Q: The target is a DUF3795 domain-containing protein from Eubacteriales.

Target sequence: MIMPDAIPPELLAPCGMNCQVCYRHLTPRRACLGCRGGASNKPPHCRDCALKACAAERGVAFCAACSRFPCKSMAALEKTYQKRWGISLAETGRRAAAGEAEALLAGQRRRWLCTCGGVISLHDGVCSECGRPVD

Starting antibody Fv, numbered sequentially along the heavy (H:) and light (L:) chains: VH: QVQLVQSGAEVKKPGSSVKVSCKASGYTLTFGELSWVRQAPGQGLEYLGYILLDSGRTNYNEKFKGRVTITADKSTSTAYMELSSLRSEDTAVYYCARWRMRGRRSSRKAVWGQGTMVTVSS VL: DVVMTQSPLSLPVTLGQPASISCRSSQSLLDDRGNNYLNWFQQRPGQSPRRLIYKASNRASGVPDRFSGSGSGTDFTLKISRVEAEDVGVYYCMQEFNAQRTFGQGTKLEIK

Folding the sequences together gives this model.
Amino acid sequence: MIMPDAIPPELLAPCGMNCQVCYRHLTPRRACLGCRGGASNKPPHCRDCALKACAAERGVAFCAACSRFPCKSMAALEKTYQKRWGISLAETGRRAAAGEAEALLAGQRRRWLCTCGGVISLHDGVCSECGRPVD
Amino acid sequence: QVQLVQSGAEVKKPGSSVKVSCKASGYTLTFGELSWVRQAPGQGLEYLGYILLDSGRTNYNEKFKGRVTITADKSTSTAYMELSSLRSEDTAVYYCARWRMRGRRSSRKAVWGQGTMVTVSS
Amino acid sequence: DVVMTQSPLSLPVTLGQPASISCRSSQSLLDDRGNNYLNWFQQRPGQSPRRLIYKASNRASGVPDRFSGSGSGTDFTLKISRVEAEDVGVYYCMQEFNAQRTFGQGTKLEIK
Repeated sequence: MIMPDAIPPELLAPCGMNCQVCYRHLTPRRACLGCRGGASNKPPHCRDCALKACAAERGVAFCAACSRFPCKSMAALEKTYQKRWGISLAETGRRAAAGEAEALLAGQRRRWLCTCGGVISLHDGVCSECGRPVD
Repeated sequence: QVQLVQSGAEVKKPGSSVKVSCKASGYTLTFGELSWVRQAPGQGLEYLGYILLDSGRTNYNEKFKGRVTITADKSTSTAYMELSSLRSEDTAVYYCARWRMRGRRSSRKAVWGQGTMVTVSS
Repeated sequence: DVVMTQSPLSLPVTLGQPASISCRSSQSLLDDRGNNYLNWFQQRPGQSPRRLIYKASNRASGVPDRFSGSGSGTDFTLKISRVEAEDVGVYYCMQEFNAQRTFGQGTKLEIK
């Protein structure tokens, strides 16, 4: 998949995940449309995500806008993402909730851009277009 | 301690298939990359392919065009390599290996299975 | 495919003397972040391979400091400052710049 000129803000999940770089979004057919989109290509834990459901129930666009942030569920997800992939969803979510989504996504566009112009998959650690391994 | 334990040696006839297992111990195969490499007797190392455990996506050495299949079962922490249409030239030791580490963990230590001898003879 | 060419293919060495192994790639292994995607592996007789060096110059965990890697782009070198008896084996370079990983032919290190 080729990196778009600008990452759509709707691909920024309530938990702070940038769905543009998710392996489920980076497929040539029936791609996941992000956590704010429909059920296409979502594994059960994404379809039934408690954080997404909680954010919708509380009327917040991001979990970081919730008065209980970070909750136990958010802290567990944050620990997993830092350990496995070396990123902070909580920090991303805080910036998005503070009205910085445009600058945040511009920075993430630069971060996840392969030299071939493709999108680097966060989860796979490879470019989704050319397959080059990237840390 | 992370270890990769492979299935035992196999003797196969030409034209058949072999499926070698690689079970992780002290670690679950839930994310990252797992590669397969072989070594014919007295020869060098030859890359077969990898699986990306997060997505299940694979990449195979073009030399093996349609003969190699790599899969993983996360529930048992076991990966598999299947090689079909076996020939005598496929006689080799087959290794699974994990050498890419991502995230905060930074040991950078590769882990190799003990190898599985596959002998193809009529 | 990226072709990896090692020299020498056979390396007899006197104990305590230095050893040097060359690896050349048909394409640059250097990315735009300054990383060279080149590994060195050692395979002792009868054993599985183990990684000595990653990203051209970083020693893997537990590897003695007498092993060092250098080079960038297309030309890489593995050096052993003082060869010990346990260093006998075959040494392989491998590129992981792209998905089609390739190994060099191997260099067999032996004690004279």

A: All structures and effects on binding discussed here are computed by a model, not measured.

Q: True or false: the H:W99R variant is predicted to bind less tightly than the starting design.

A: False; predicted binding is roughly equal. Neither tryptophan nor arginine at this CDR-H3 position keeps a steady contact with the target. H:Arg104 loses its hydrogen bond to target Gln82 at little apparent cost. The starting design remains the baseline.

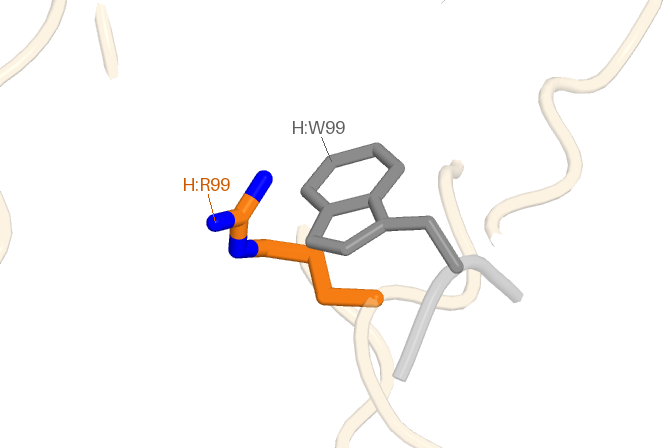
H:W99R, with the old side chain gray and the new one orange; target residues, otherwise blue, are too distant to appear. Here and below, any dashes link polar atoms that lie close in one sampled model; the description keeps to bonds found in a majority of the models.

Q: Is it true, as my colleague expects, that H:R104Y binds more poorly than the baseline?

A: No, modelled binding is comparable, and the change is not kept. The CDR-H3 arginine rests against target Gln82 and hydrogen-bonds to it, whereas tyrosine finds no lasting partner. H:Arg100 also loses its bond to target Gly125. In possible compensation, H:Arg57 bonds to the backbone of target Leu26, and H:Arg105 no longer sits near the similarly charged target Lys83.

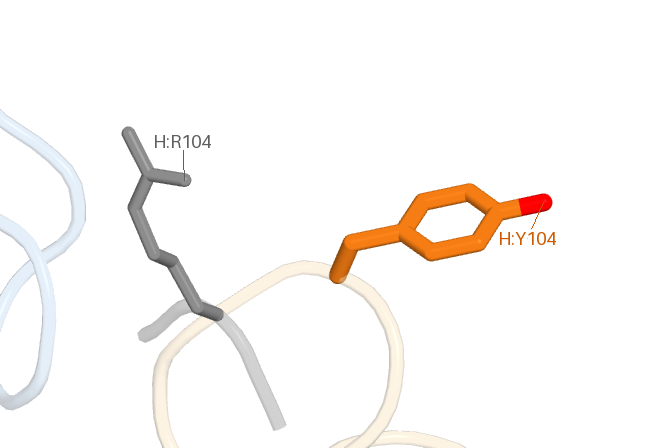
H:R104Y, with the old binder laid onto the new pose and no target residue near enough to draw.

Q: Does H:R100W weaken or strengthen the association?

A: It weakens the predicted association greatly and is discarded. In CDR-H3, H:Arg100 hydrogen-bonds to the backbone of target Gly125 and Val134, lies against Pro133 and forms a salt bridge with Asp135. The tryptophan variant yields no reliable pose, so its contacts are unknown. A bulky, neutral ring probably cannot replace arginine's reach and spread of hydrogen-bond donors.

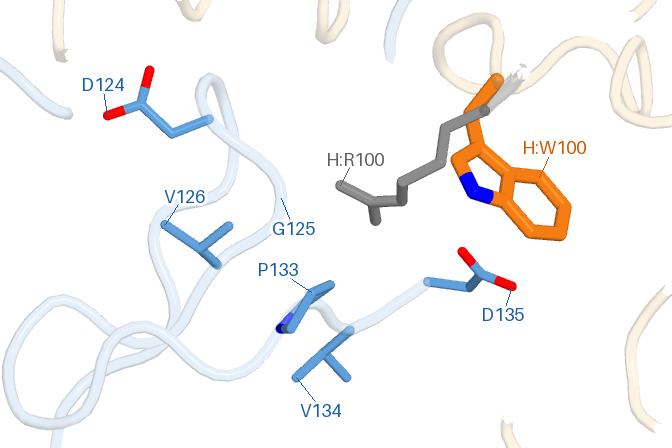
H:R100W laid onto the earlier pose, with target Asp124 to Val126 and Pro133 to Asp135.

Q: Choose one label for H:R108Y: beneficial, detrimental or neutral.

A: Beneficial in the prediction, and it becomes the baseline. Arginine at this CDR-H3 position has no steady contact, and tyrosine only grazes target Lys83, so the benefit may be indirect. H:Arg100 settles against target Gly125, H:Arg104 and L:Tyr37 gain bonds to the target backbone at Gln82 and Asp135 respectively, and H:Arg105 is no longer close to Lys83. Less positive charge near that lysine may help the loop fit.

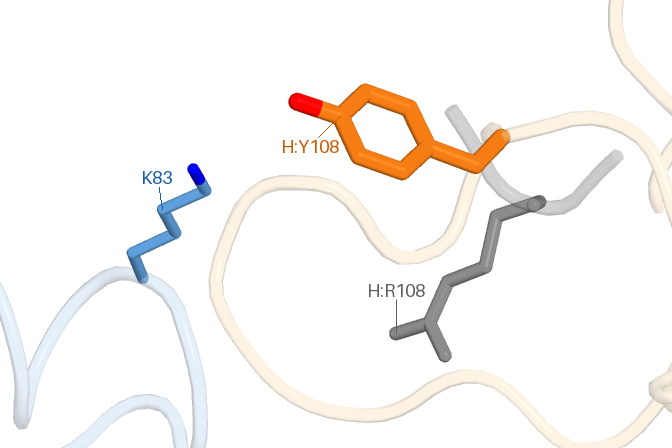
H:R108Y beside target Lys83, with the old binder laid onto the new pose.

Q: True or false: H:M101R is predicted to bind less tightly than this baseline.

A: True, the modelled binding is weaker, so methionine stays. It has no steady target contact from its place in CDR-H3, and arginine merely brushes target Asp135. The light chain gains packing around target Arg132 and Pro133, but H:Arg100 loses its packing against Gly125, and backbone bonds to target Gln82 and Arg111 disappear. Those losses plausibly outweigh the gains.

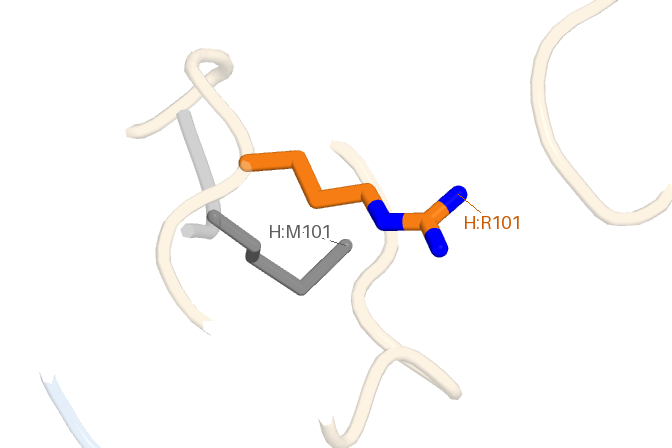
H:M101R, with no target residue near enough to draw.

Q: My colleague expects H:W99R to bind more poorly now that H:Tyr108 is present. Is that so?

A: Yes, predicted binding falls, and the change is dropped. Tryptophan has no steady contact, while arginine now reaches target Pro133. H:Arg100 loses its hold on both that proline and target Gly125. Despite added packing elsewhere, the new arginine seems to displace a more useful one.

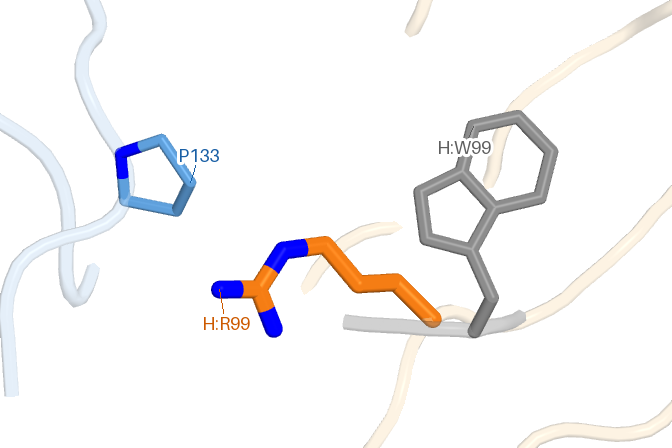
H:W99R beside target Pro133, with the old binder laid onto the new pose.

Q: Does H:D54G weaken or strengthen the association?

A: It strengthens it in the model and is carried forward. The CDR-H2 aspartate touches target His123 but sits near Asp124, another negative charge. Glycine removes that likely repulsion and hydrogen-bonds to Asp124 through its backbone. The pose also shifts: H:Phe31 leaves target Arg84 for Tyr23, Trp85 and His123, while H:Leu52 and H:Ser55 give up some packing. Both the charge relief and the new fit may contribute.

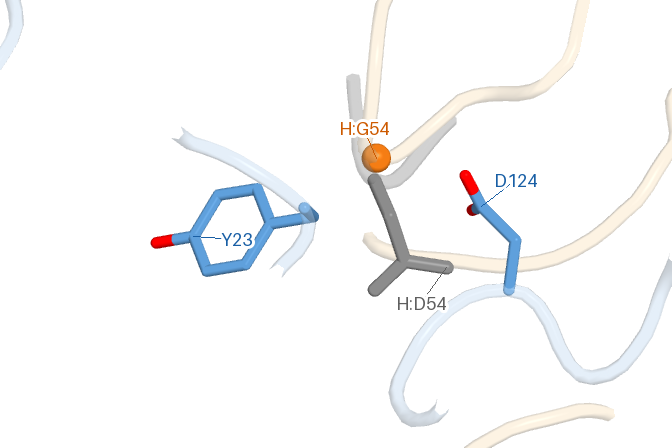
H:D54G with target Tyr23 and Asp124, the old binder laid onto the new pose.

Q: Is H:R102P beneficial, detrimental or neutral?

A: Beneficial for computed binding, so it joins the baseline. The CDR-H3 arginine lies against target Trp85, Asp124 and Gly125 and bonds to the backbone of Leu122 and His123. Proline keeps only the contact with Asp124. However, H:Arg104 gains packing against target Lys83 and bonds to the backbone of Gln82 and Arg84. Proline restricts backbone motion, and may hold the loop in a shape that serves its neighbours.

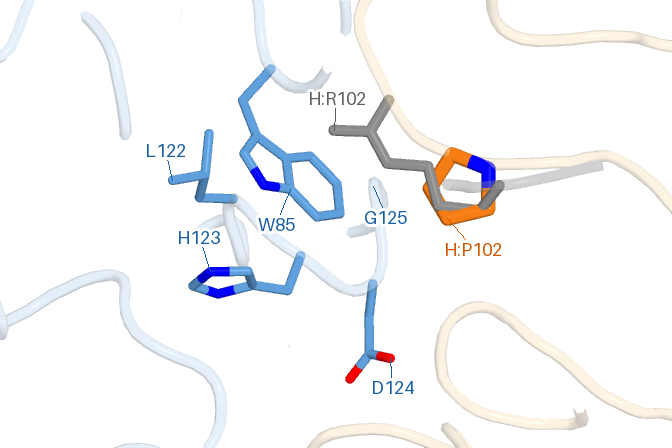
H:R102P with target Trp85 and Leu122 to Gly125.

Q: True or false: L:E96T is predicted to bind less tightly than the baseline.

A: False; the two are predicted to bind about equally, and glutamate stays. Both side chains meet target Pro133 from CDR-L3, which suggests that this contact needs no charge. Some contacts elsewhere lapse with little effect, including the bond from H:Tyr50 to target Gly131.

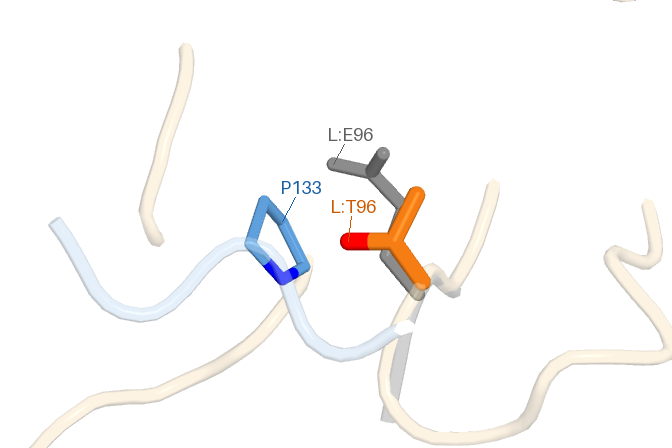
L:E96T beside target Pro133.

Q: With H:Gly54 and H:Pro102 in place, does H:W99R bind more poorly, as my colleague expects?

A: Yes, the prediction agrees with your colleague, and tryptophan is retained. It still has no steady contact, whereas arginine touches target Pro133 and forms a salt bridge with Asp135. Although some packing appears elsewhere, H:Tyr50, H:Leu52 and H:Pro102 lose contacts with target Gly131, Ser128 and Asp124 respectively. When this arginine engages the target, it apparently does so at the expense of the surrounding fit.

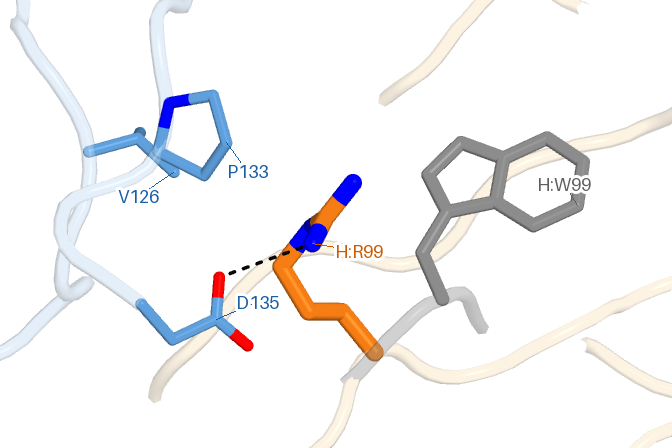
H:W99R with target Val126, Pro133 and Asp135.

Q: Does H:R104Y weaken or strengthen the association on the present baseline?

A: Neither, by the prediction, so arginine stays. Tyrosine gives up the bond to target Gln82 and the packing against Lys83. It preserves the backbone-to-backbone bond with target Arg84 and still lies against Trp85 and Gly86. These shared contacts may matter more than the side chain's charge.

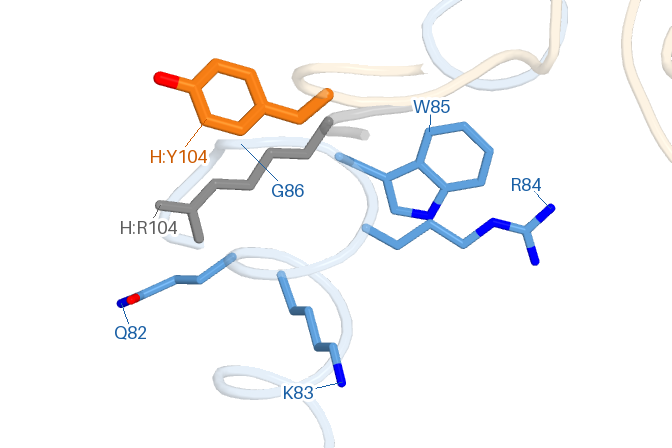
H:R104Y with target Gln82 to Gly86.

Q: Which label fits L:N98T: beneficial, detrimental or neutral?

A: Neutral in the model, leaving the baseline unchanged. Asparagine and threonine both just skim target Cys130 from CDR-L3, so this exchange of small polar side chains has little to disturb.

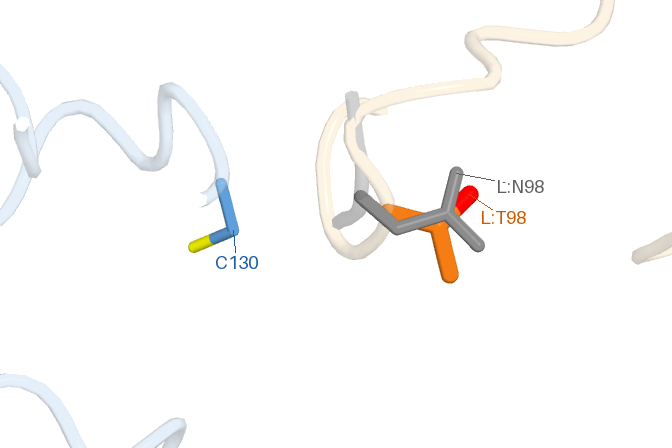
L:N98T beside target Cys130.

Q: True or false: H:Y50K is predicted to bind less tightly than the baseline.

A: True, computed binding weakens, and the change is rejected. The CDR-H2 tyrosine rests on target Gly131 and hydrogen-bonds to its backbone, while lysine hardly reaches Cys130 and Gly131. L:Asp32 also loses contact with target Thr115, and L:Arg33 its bond to Arg111. A flat ring probably covers the exposed backbone of a glycine better than a flexible, charged chain does.

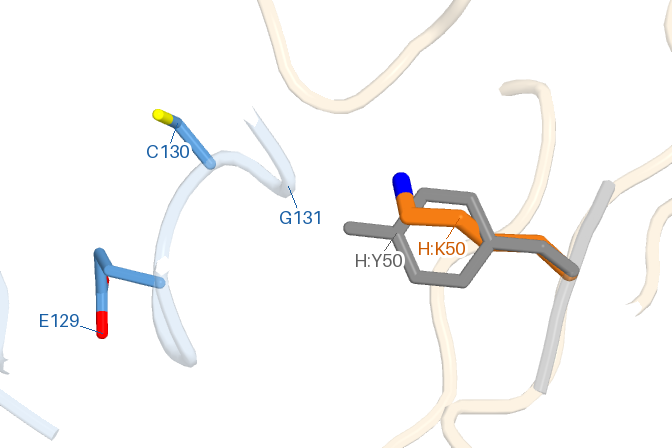
H:Y50K with target Glu129, Cys130 and Gly131.

Q: My colleague expects poorer binding from H:L52Q. Does that hold?

A: No, predicted binding is comparable, and leucine remains. From CDR-H2 it contacts target Val126 and Ser128; glutamine keeps the first and bonds to the backbone of Cys127. H:Arg57 and H:Arg100 gain salt bridges with target Glu129 and Asp135 respectively, while L:Arg33 loses a bond to Arg110. The contacts do not explain why the gains bring no benefit.

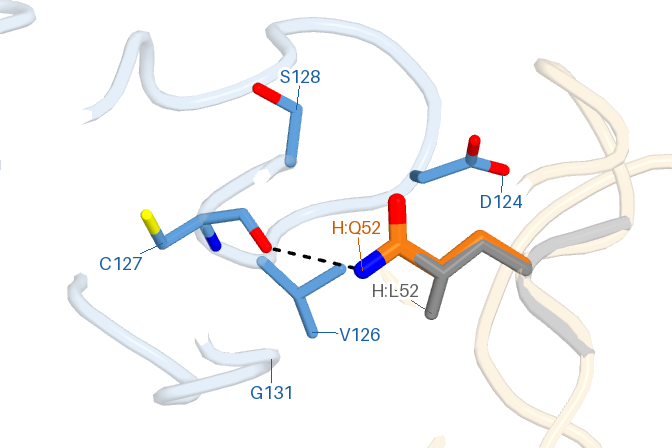
H:L52Q with target Asp124, Val126, Cys127, Ser128 and Gly131.

Q: Does H:F31N weaken or strengthen the association?

A: It sharply weakens the modelled association, so phenylalanine is kept. This CDR-H1 ring nestles among target Tyr23, Trp85 and His123, whereas asparagine makes only glancing contact with Arg84, Trp85 and His123. CDR-H2 contacts rearrange too, with gains at target Asp124 and losses at Leu26, Ser128 and Gly131. A small polar amide likely cannot fill this aromatic patch.

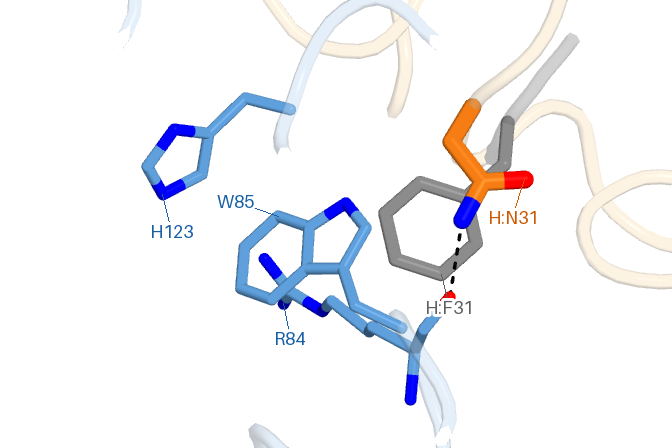
H:F31N with target Arg84, Trp85 and His123, the old binder laid onto the new pose.

Q: Which design comes out best overall?

A: H:D54G+H:R102P+H:R108Y, which is predicted to bind far better than the start and has a confidently modelled interface.

Its sequence: VH: QVQLVQSGAEVKKPGSSVKVSCKASGYTLTFGELSWVRQAPGQGLEYLGYILLGSGRTNYNEKFKGRVTITADKSTSTAYMELSSLRSEDTAVYYCARWRMPGRRSSYKAVWGQGTMVTVSS VL: DVVMTQSPLSLPVTLGQPASISCRSSQSLLDDRGNNYLNWFQQRPGQSPRRLIYKASNRASGVPDRFSGSGSGTDFTLKISRVEAEDVGVYYCMQEFNAQRTFGQGTKLEIK

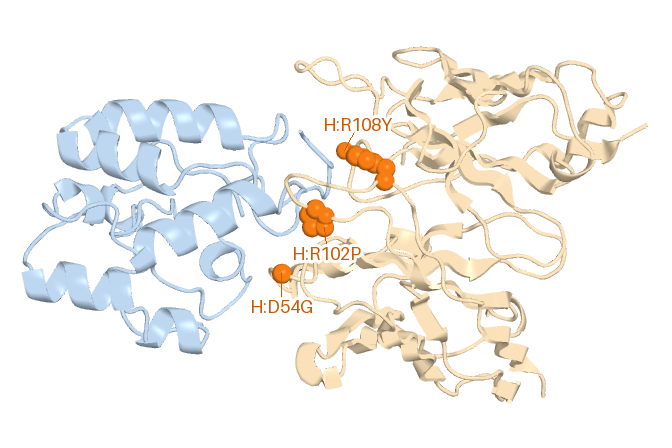
The whole final complex, with the target pale blue, the binder pale orange and the changed side chains as orange spheres.

Q: What does this target want from a binder?

A: The predictions favor an aromatic ring at H:31 against target Tyr23, Trp85 and His123, arginine at H:100 for the Gly125 backbone and Pro133, and tyrosine at H:50 over Gly131. Each preference rests on a single replacement, with the largest losses at H:31 and H:100.

They also favor glycine at H:54 and proline at H:102, both beside target Asp124, and tyrosine at H:108, which hydrogen-bonds to target Asp135 in the final model. H:52, H:104, L:96 and L:98 tolerate the alternatives tried.

They disfavor a negative charge at H:54 facing target Asp124, lysine at H:50, and added arginines at H:99 or H:101, where a new contact can come at the cost of the neighbours' fit.